A surface that mixes oily side chains with charged and polar ones poses a double problem: a binder must shield the nonpolar parts from water without leaving the polar groups short of partners. Here that surface is a largely helical site on an archaeal PIN domain-containing protein, and the binder is a 64-residue minibinder.

Target sequence: MGMVMSSQAYIIDPTVLLLYFIGNEDAKTVVENIIEEHAYGYILEPMLVELFQKMVEYFGYTVASSRLEAIKNSNIRLINVDFELIRDAGRIKASNPSMPMVYAYMIALAKKFNATIVTADTRFRVSNINIKIEYINIE

Starting binder: MTRKEIKKIALKVHLGGQARTIEEVMEKTYKKFEELGKDTPENRKMAREVAREVMGEEMFKDYD

In silico complex, binder last:
Amino acid sequence: MGMVMSSQAYIIDPTVLLLYFIGNEDAKTVVENIIEEHAYGYILEPMLVELFQKMVEYFGYTVASSRLEAIKNSNIRLINVDFELIRDAGRIKASNPSMPMVYAYMIALAKKFNATIVTADTRFRVSNINIKIEYINIE
Amino acid sequence: MTRKEIKKIALKVHLGGQARTIEEVMEKTYKKFEELGKDTPENRKMAREVAREVMGEEMFKDYD
Repeated sequence: MGMVMSSQAYIIDPTVLLLYFIGNEDAKTVVENIIEEHAYGYILEPMLVELFQKMVEYFGYTVASSRLEAIKNSNIRLINVDFELIRDAGRIKASNPSMPMVYAYMIALAKKFNATIVTADTRFRVSNINIKIEYINIE
Repeated sequence: MTRKEIKKIALKVHLGGQARTIEEVMEKTYKKFEELGKDTPENRKMAREVAREVMGEEMFKDYD
């Protein structure tokens, strides 16, 4: 009758999407599970600015625009910044002043969605915040 | 095949299969249909419609 499926949720550092685009197998596993609806995927929408800039560098404007459109039309959920998120990220950054603002936003989203942050940035680490981080090997 | 199923294939071909041009995306998508035993004119027509949505109209400007 009914089927109960356990679903993983990810806050996606957009550099993981870049790794997927260039063929990284670990990034492929994560992103394609989301495309196949075996996991949920969320991106802080303003971070797509940096992703687009990197895509232009690697692929040129036409391919970069096409891939950004594909992300927009996928089941990856793009999360806008609202006052609740600003407050939550701000509290995290106030307690960790040297932390890049983007990390604070991703941590706030991870808490909100009970999600694992997936990133290729090994500098993204938090020793006193209870969140899960999955690192993608860039080899 | 459903539109949703075809969309998943097209997304993976474009984003993950290193296909960059509309020709490459369509060729690999049709190849996947062949592998699944579902290569029909109807599925190919829907794939073209879906690829326009996924890749944007600019990529289809000269493809027809």

All structures and effects on binding are computed, not measured, and reflect how a structure prediction model judges the interface. Each trial mutates the current lead, initially the starting binder, and is compared with it. Only a variant that ranks higher is carried forward.

What does L11F+K12N+Q18T+A19Y do? In binder helix 1, L11 rests on target I35, A70 and S74, while K12 lies against E32 and I35 and forms a salt bridge with E36. In the following loop, Q18 hydrogen-bonds to the backbone of target I22, and the A19 backbone to R67. The variant is predicted to bind far worse. It has no reliable pose, so crowding by the new rings and loss of the salt bridge remain guesses.

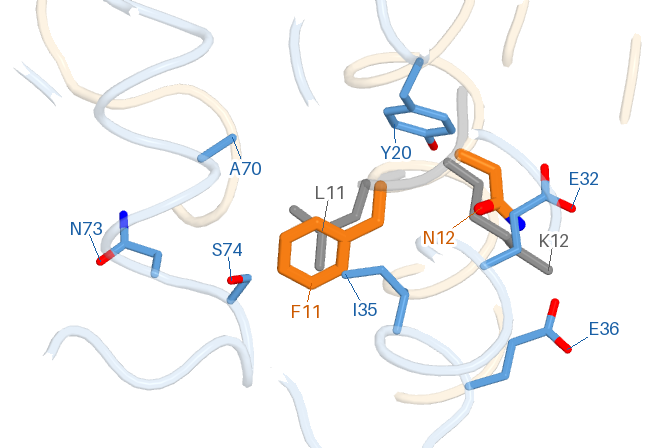
L11F and K12N near target I35, E36 and A70, with old side chains gray, new ones orange and target residues blue. Dashes in these pictures mark polar contacts in a single prediction; the discussion ignores those that don't recur across predictions.

How does H14Y fare? H14, in helix 1, lies against target S66 and R67, hydrogen-bonding to S66 and, through its own backbone, to R67. The variant outperforms in silico and becomes the current lead. Tyrosine keeps these contacts and also reaches target A70, so the larger ring probably covers more of the target helix without sacrificing polar partners.

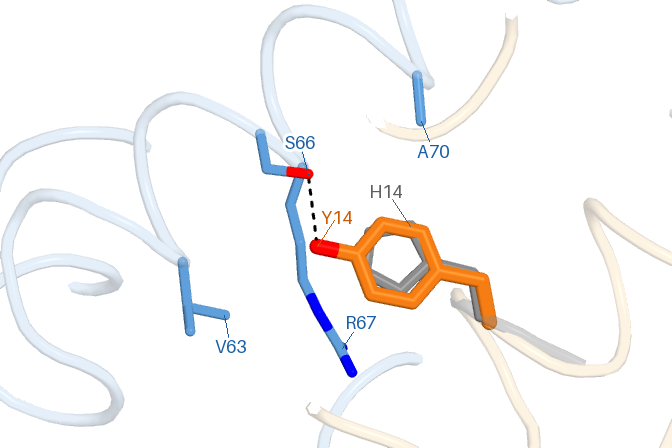
H14Y beside target S66, R67 and A70.

What follows from K7S+Y14N+R20D? In helix 1, K7 hydrogen-bonds to the backbone of target N73 and Y14 covers S66, R67 and A70; binder loop residue R20 leans on target F59. The set is predicted to be highly damaging. No trustworthy pose emerges. All these side chains shrink, plausibly costing reach and packing, but their effects cannot be separated.

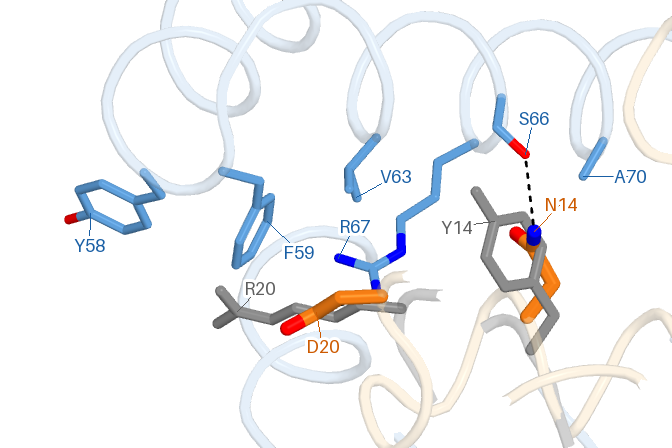
Y14N and R20D with target F59, S66, R67 and A70.

What is the effect of M55L? M55, in helix 3, hydrogen-bonds to target S66 through its backbone. This variant ranks lower. Leucine retains the bond, and the binder's V54 backbone gains one to target N73, so the contacts do not explain the drop.

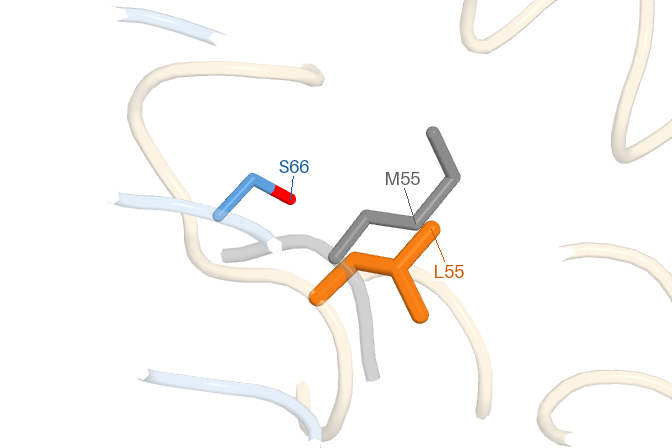
M55L next to target S66.

How does the interface respond to K8D? K8, in helix 1, stretches across target I35, E36 and E37. The mutation is predicted to be very harmful. Aspartate touches only I35, although binder K4 now settles against target E37. A short, negative side chain probably both covers less surface and suits the neighboring glutamates poorly.

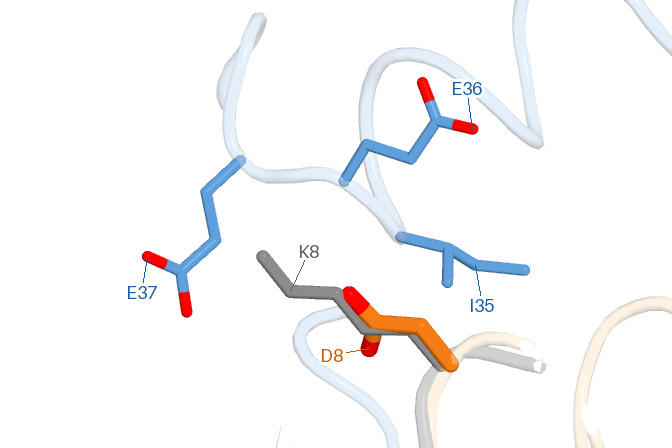
K8D facing target I35, E36 and E37.

What happens with Y14R? The helix 1 tyrosine hydrogen-bonds to target S66 and R67 and lies over both, as well as A70. The variant underperforms badly in silico. It yields no dependable pose. The likely cost is replacing a flat ring, which both histidine and tyrosine offer, with a flexible positive chain beside the target's own R67.

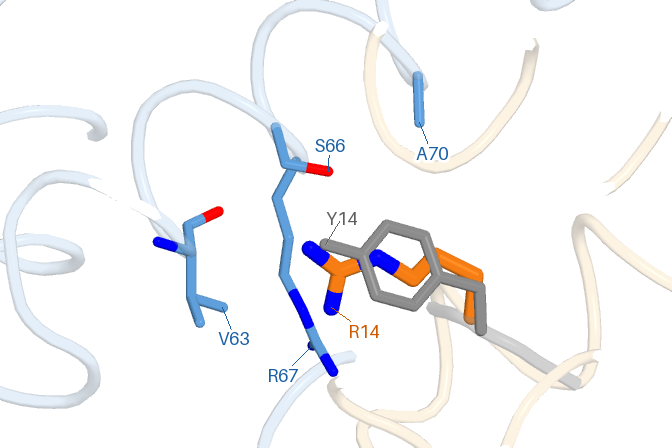
Y14R laid onto the earlier design's pose, with target S66, R67 and A70.

What about K8R+G16S+E53L+M55E? In helix 1, K8 spans target I35, E36 and E37, and G16 grazes Y20. In helix 3, the backbones of E53 and M55 hydrogen-bond to target N73 and S66 respectively. The variant ranks far lower. The model cannot place it reliably, and although arginine preserves the charge at binder position 8, the accompanying mutations obscure whether it is acceptable.

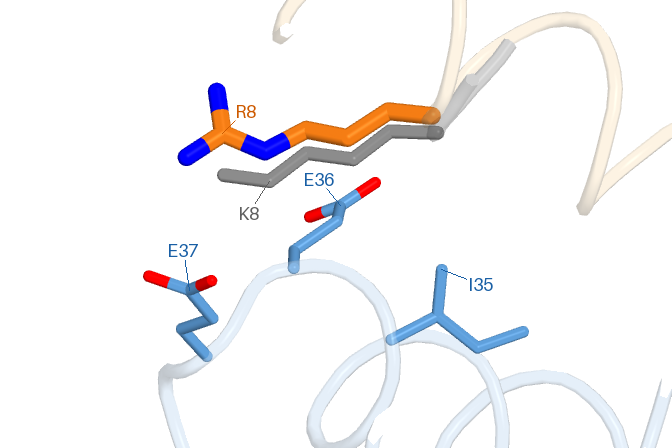
K8R beside target I35, E36 and E37.

Where does K8P+L15V+G16A+A19I land? In helix 1, K8 covers target I35, E36 and E37, L15 nestles among Y20, F21, R67 and A70, and G16 skims Y20. The backbone of loop residue A19 bonds to target R67. Binding is predicted to be far worse. No credible pose results; proline may disrupt the helix and valine may underfill the leucine's space, but neither is tested alone.

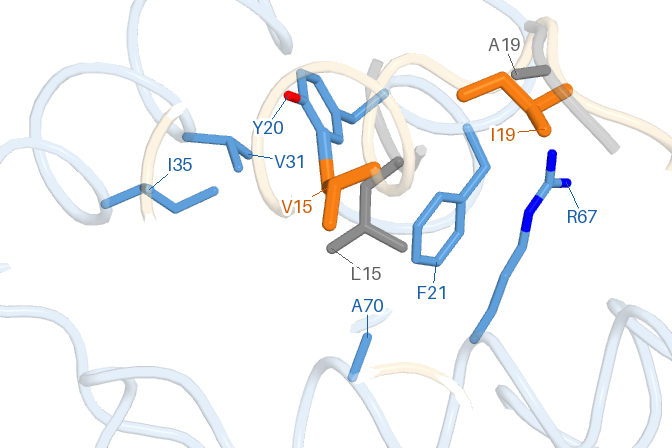
L15V and A19I with target Y20, F21, R67 and A70.

What comes of L15I+Q18D+R20I+M59Q? Helix 1 residue L15 contacts target Y20, F21, R67 and A70. In the binder's loops, Q18 now only brushes target I22 and G23, R20 rests on F59, and M59 on S66. In silico, the variant underperforms by a wide margin. Its placement is uncertain. Isoleucine branches closer to the backbone than leucine and may fit poorly at position 15, though any of the mutations could be responsible.

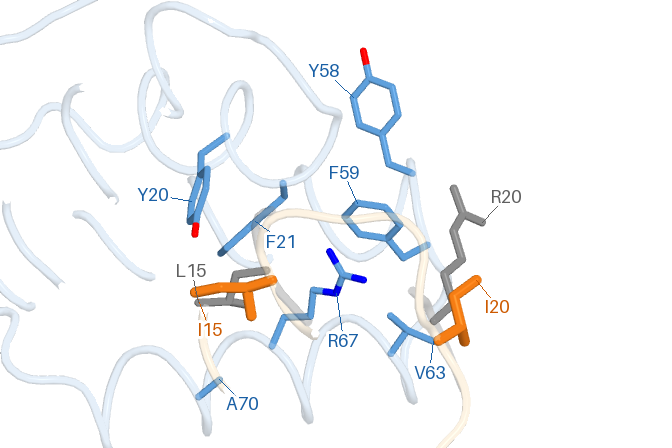
L15I and R20I with target Y20, F21, F59 and R67.

How does K4Y+Y14G+M55P compare? In helix 1, K4 forms a salt bridge with target E37 and Y14 covers S66, R67 and A70; in helix 3, the M55 backbone bonds to target S66. The combination is predicted to be severely damaging. There is no convincing pose to inspect. Glycine removes the ring, tyrosine removes a charge and proline tends to distort helices, so several causes are plausible.

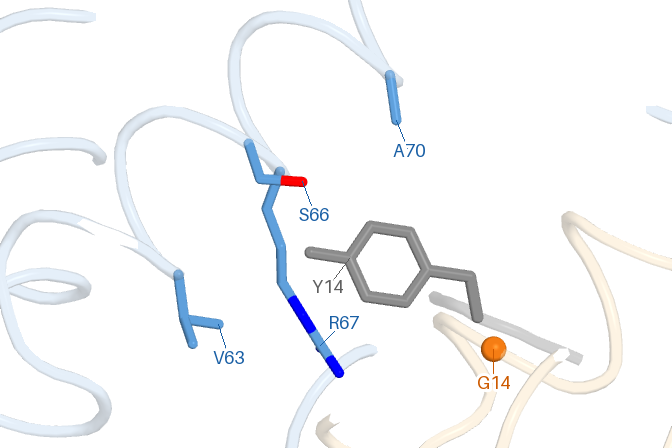
Y14G laid onto the earlier design's pose, near target S66, R67 and A70.

What does K4H change? K4, near the start of helix 1, pairs with the charge of target E37. The mutation is predicted to be harmless, with no real gain, and is not kept. Histidine hydrogen-bonds to E37, while binder K8 loses its packing on E37 and forms a salt bridge with target E36. The new interactions may offset the lost ones.

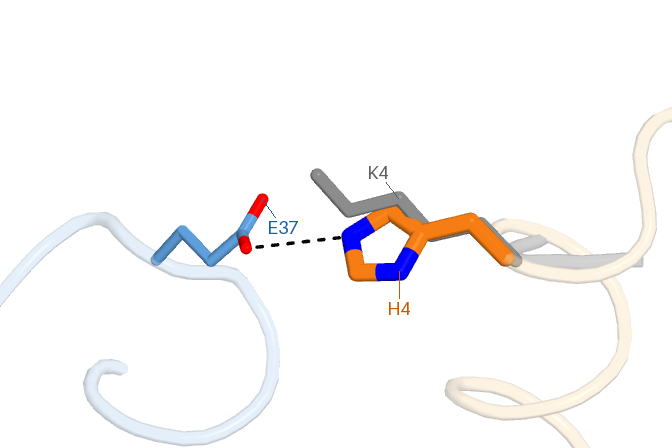
K4H beside target E37.

What is the result of E53Q? E53, in helix 3, hydrogen-bonds to target N73 through its backbone. The variant ranks about level with the current lead, which stays. Glutamine makes the same bond, suggesting that this contact does not need a negative side chain.

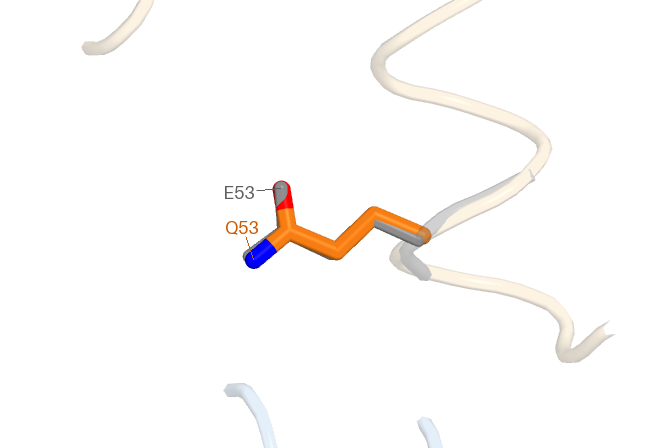
E53Q, with no target residue close enough to be drawn.

How does I6A+A19M+M46Q perform? I6 in helix 1 and M46 in helix 3 have no lasting contact with the target, while the backbone of loop residue A19 bonds to target R67. The set is predicted to be advantageous and gives the new current lead. A6 and Q46 remain out of contact, and M19 only grazes target F59 and V63.

Elsewhere, the binder's K12 backbone gains a hydrogen bond to target Y20. Binder L15 trades packing on target F21 and R67 for packing on I71 and a backbone bond to R67. Helix 1 may be seated better, but no single mutation can take the credit.

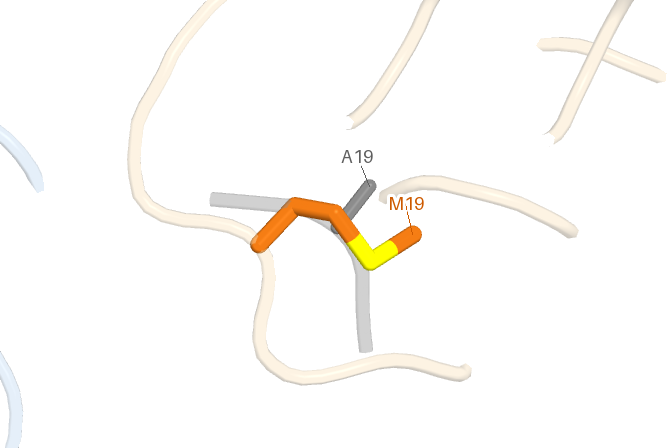
A19M, with no target residue near enough to be drawn.

What does K4Y do alone? K4 still ties helix 1 to target E37 by a salt bridge. The variant is predicted to bind worse. Tyrosine hydrogen-bonds to E37 and lies against it, but binder K8 stops packing there. As with histidine, the charge pair is lost, yet this time K8 gains no compensating salt bridge, which may explain the difference.

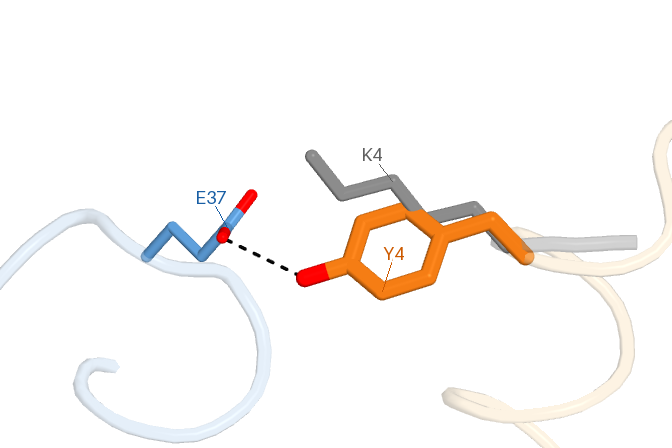
K4Y next to target E37.

How does K8E+K12N+V54I turn out? In helix 1, K8 lies along target I35, E36 and E37, with a salt bridge to E37. K12 rests on target E32 and I35, pairs with E36 and bonds to Y20 through its backbone. V54, in helix 3, sits on target A70. The variant underperforms in silico.

E8 still touches target I35 and E36 but brings a like charge close to E37. N12 hydrogen-bonds to target Y20 and E36 and touches I35, while I54 makes a backbone-to-backbone bond with A70. Lost salt bridges and added repulsion are the likely costs, consistent with K8D.

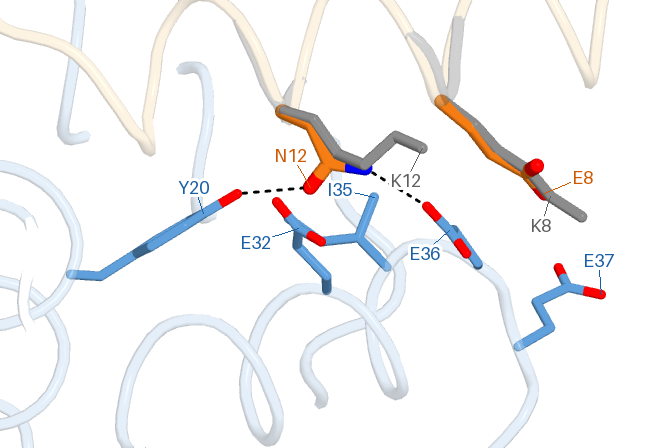
K12N and K8E facing target E32, I35, E36 and E37.

What is the outcome of M26F? M26, in helix 2, makes no persistent target contact. The mutation is predicted to be tolerated, without benefit, and is left behind. Phenylalanine also stays off the interface, which probably explains the even result, although binder Q18 loses a bond to the target F21 backbone and binder M59 loses contact with target V63.

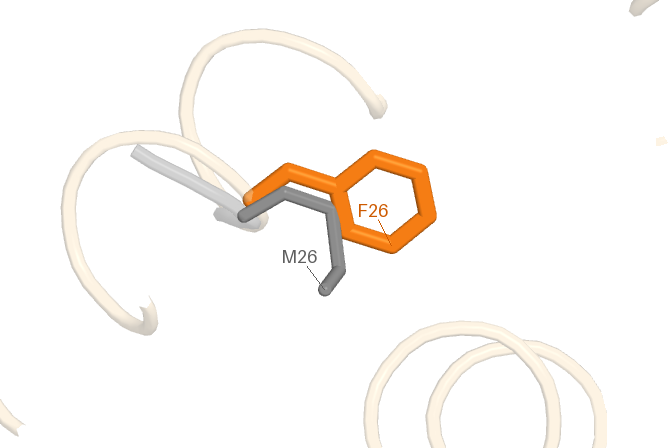
M26F, with no target residue within drawing distance.

What happens with A10L+F33Y+E53R+M55L? A10 in helix 1 and F33 in helix 2 have no steady hold on the target; in helix 3, the E53 and M55 backbones bond to target N73 and S66. The variant ranks higher and takes over as the current lead. L10 and Y33 stay out of contact, both backbone bonds persist, and the binder's V54 backbone gains a bond to target N73. That bond also appeared with M55L alone, which ranked lower, so it cannot explain the gain by itself. Altered packing within the binder is one possibility.

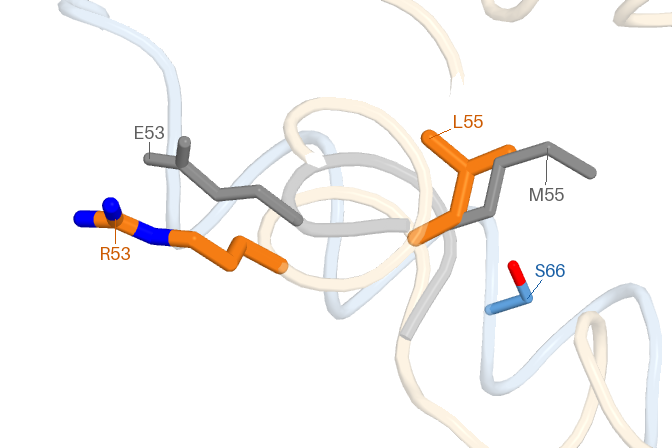
M55L and E53R, shown with target S66.

What does K8R+L15N+L55F bring? In helix 1, K8 covers target I35, E36 and E37 and pairs with E37, while L15 rests on Y20 and I71 and bonds to R67 through its backbone. The L55 backbone, in helix 3, bonds to target S66. The set is predicted to be very harmful. The model finds no reliable pose. Polar asparagine in a nonpolar niche is a reasonable suspect, though it is not isolated.

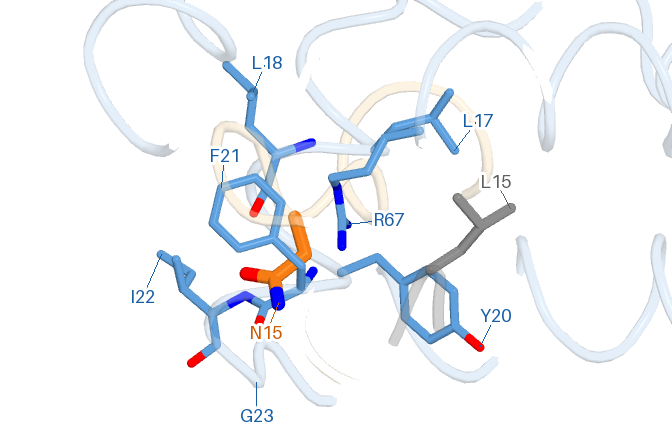
L15N laid onto the earlier design's pose, near target Y20, F21 and R67.

How does L11F+K12Y+Q18L+R20Q rank? In helix 1, L11 sits on target I35, A70 and S74, and K12 contacts Y20, E32 and I35 while pairing with E36. In the binder loop, Q18 packs against and hydrogen-bonds to target F21 and Y58, and R20 leans on F59 and bonds to the Y58 backbone. It ranks far lower. With no dependable pose, added bulk in the helix and lost polar bonds are only candidate explanations.

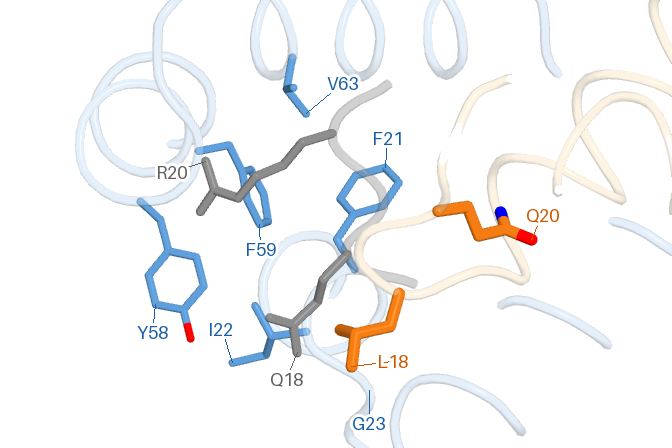
Q18L and R20Q with target F21, Y58 and F59.

The best design overall carries I6A+A10L+H14Y+A19M+F33Y+M46Q+E53R+M55L. It is predicted to bind far better than the starting binder, and its interface is modelled with confidence.

Final binder: MTRKEAKKILLKVYLGGQMRTIEEVMEKTYKKYEELGKDTPENRKQAREVARRVLGEEMFKDYD

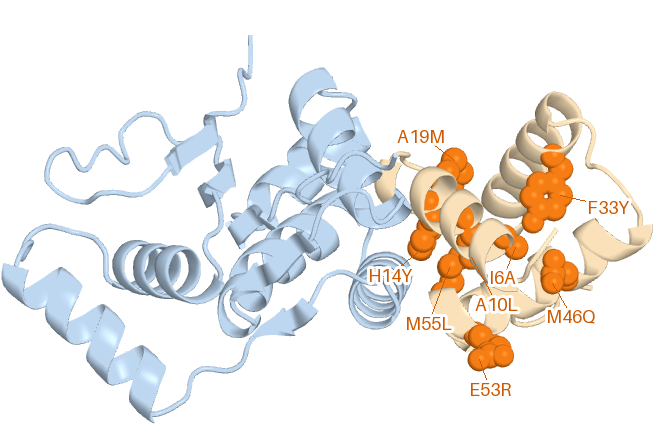
The whole final complex, with the target pale blue, the binder pale orange and side chains that differ from the start as orange spheres.

The predictions favor a binder whose first helix carries much of the interface. They favor an aromatic ring at position 14, with tyrosine the best tried, over target S66, R67 and A70, and disfavor arginine there. Facing the target's acidic E32, E36 and E37, they favor lysines at binder positions 8 and 12 and disfavor acids at 8. Position 4 is served by lysine or histidine, less well by tyrosine.

The favored design also keeps leucines at 11 and 15 against target I35, A70, Y20 and I71, and long polar side chains at 18 and 20 beside target F21, Y58 and F59. Support for these, and for K12, is weaker because they were only mutated in groups. Binder positions 53 to 55 hold target S66, A70 and N73 mainly through backbone bonds, and their side-chain preferences may depend on context. Proline in the contacting helices, and several simultaneous changes to the side chains that touch the target, appear only in variants predicted to bind worse.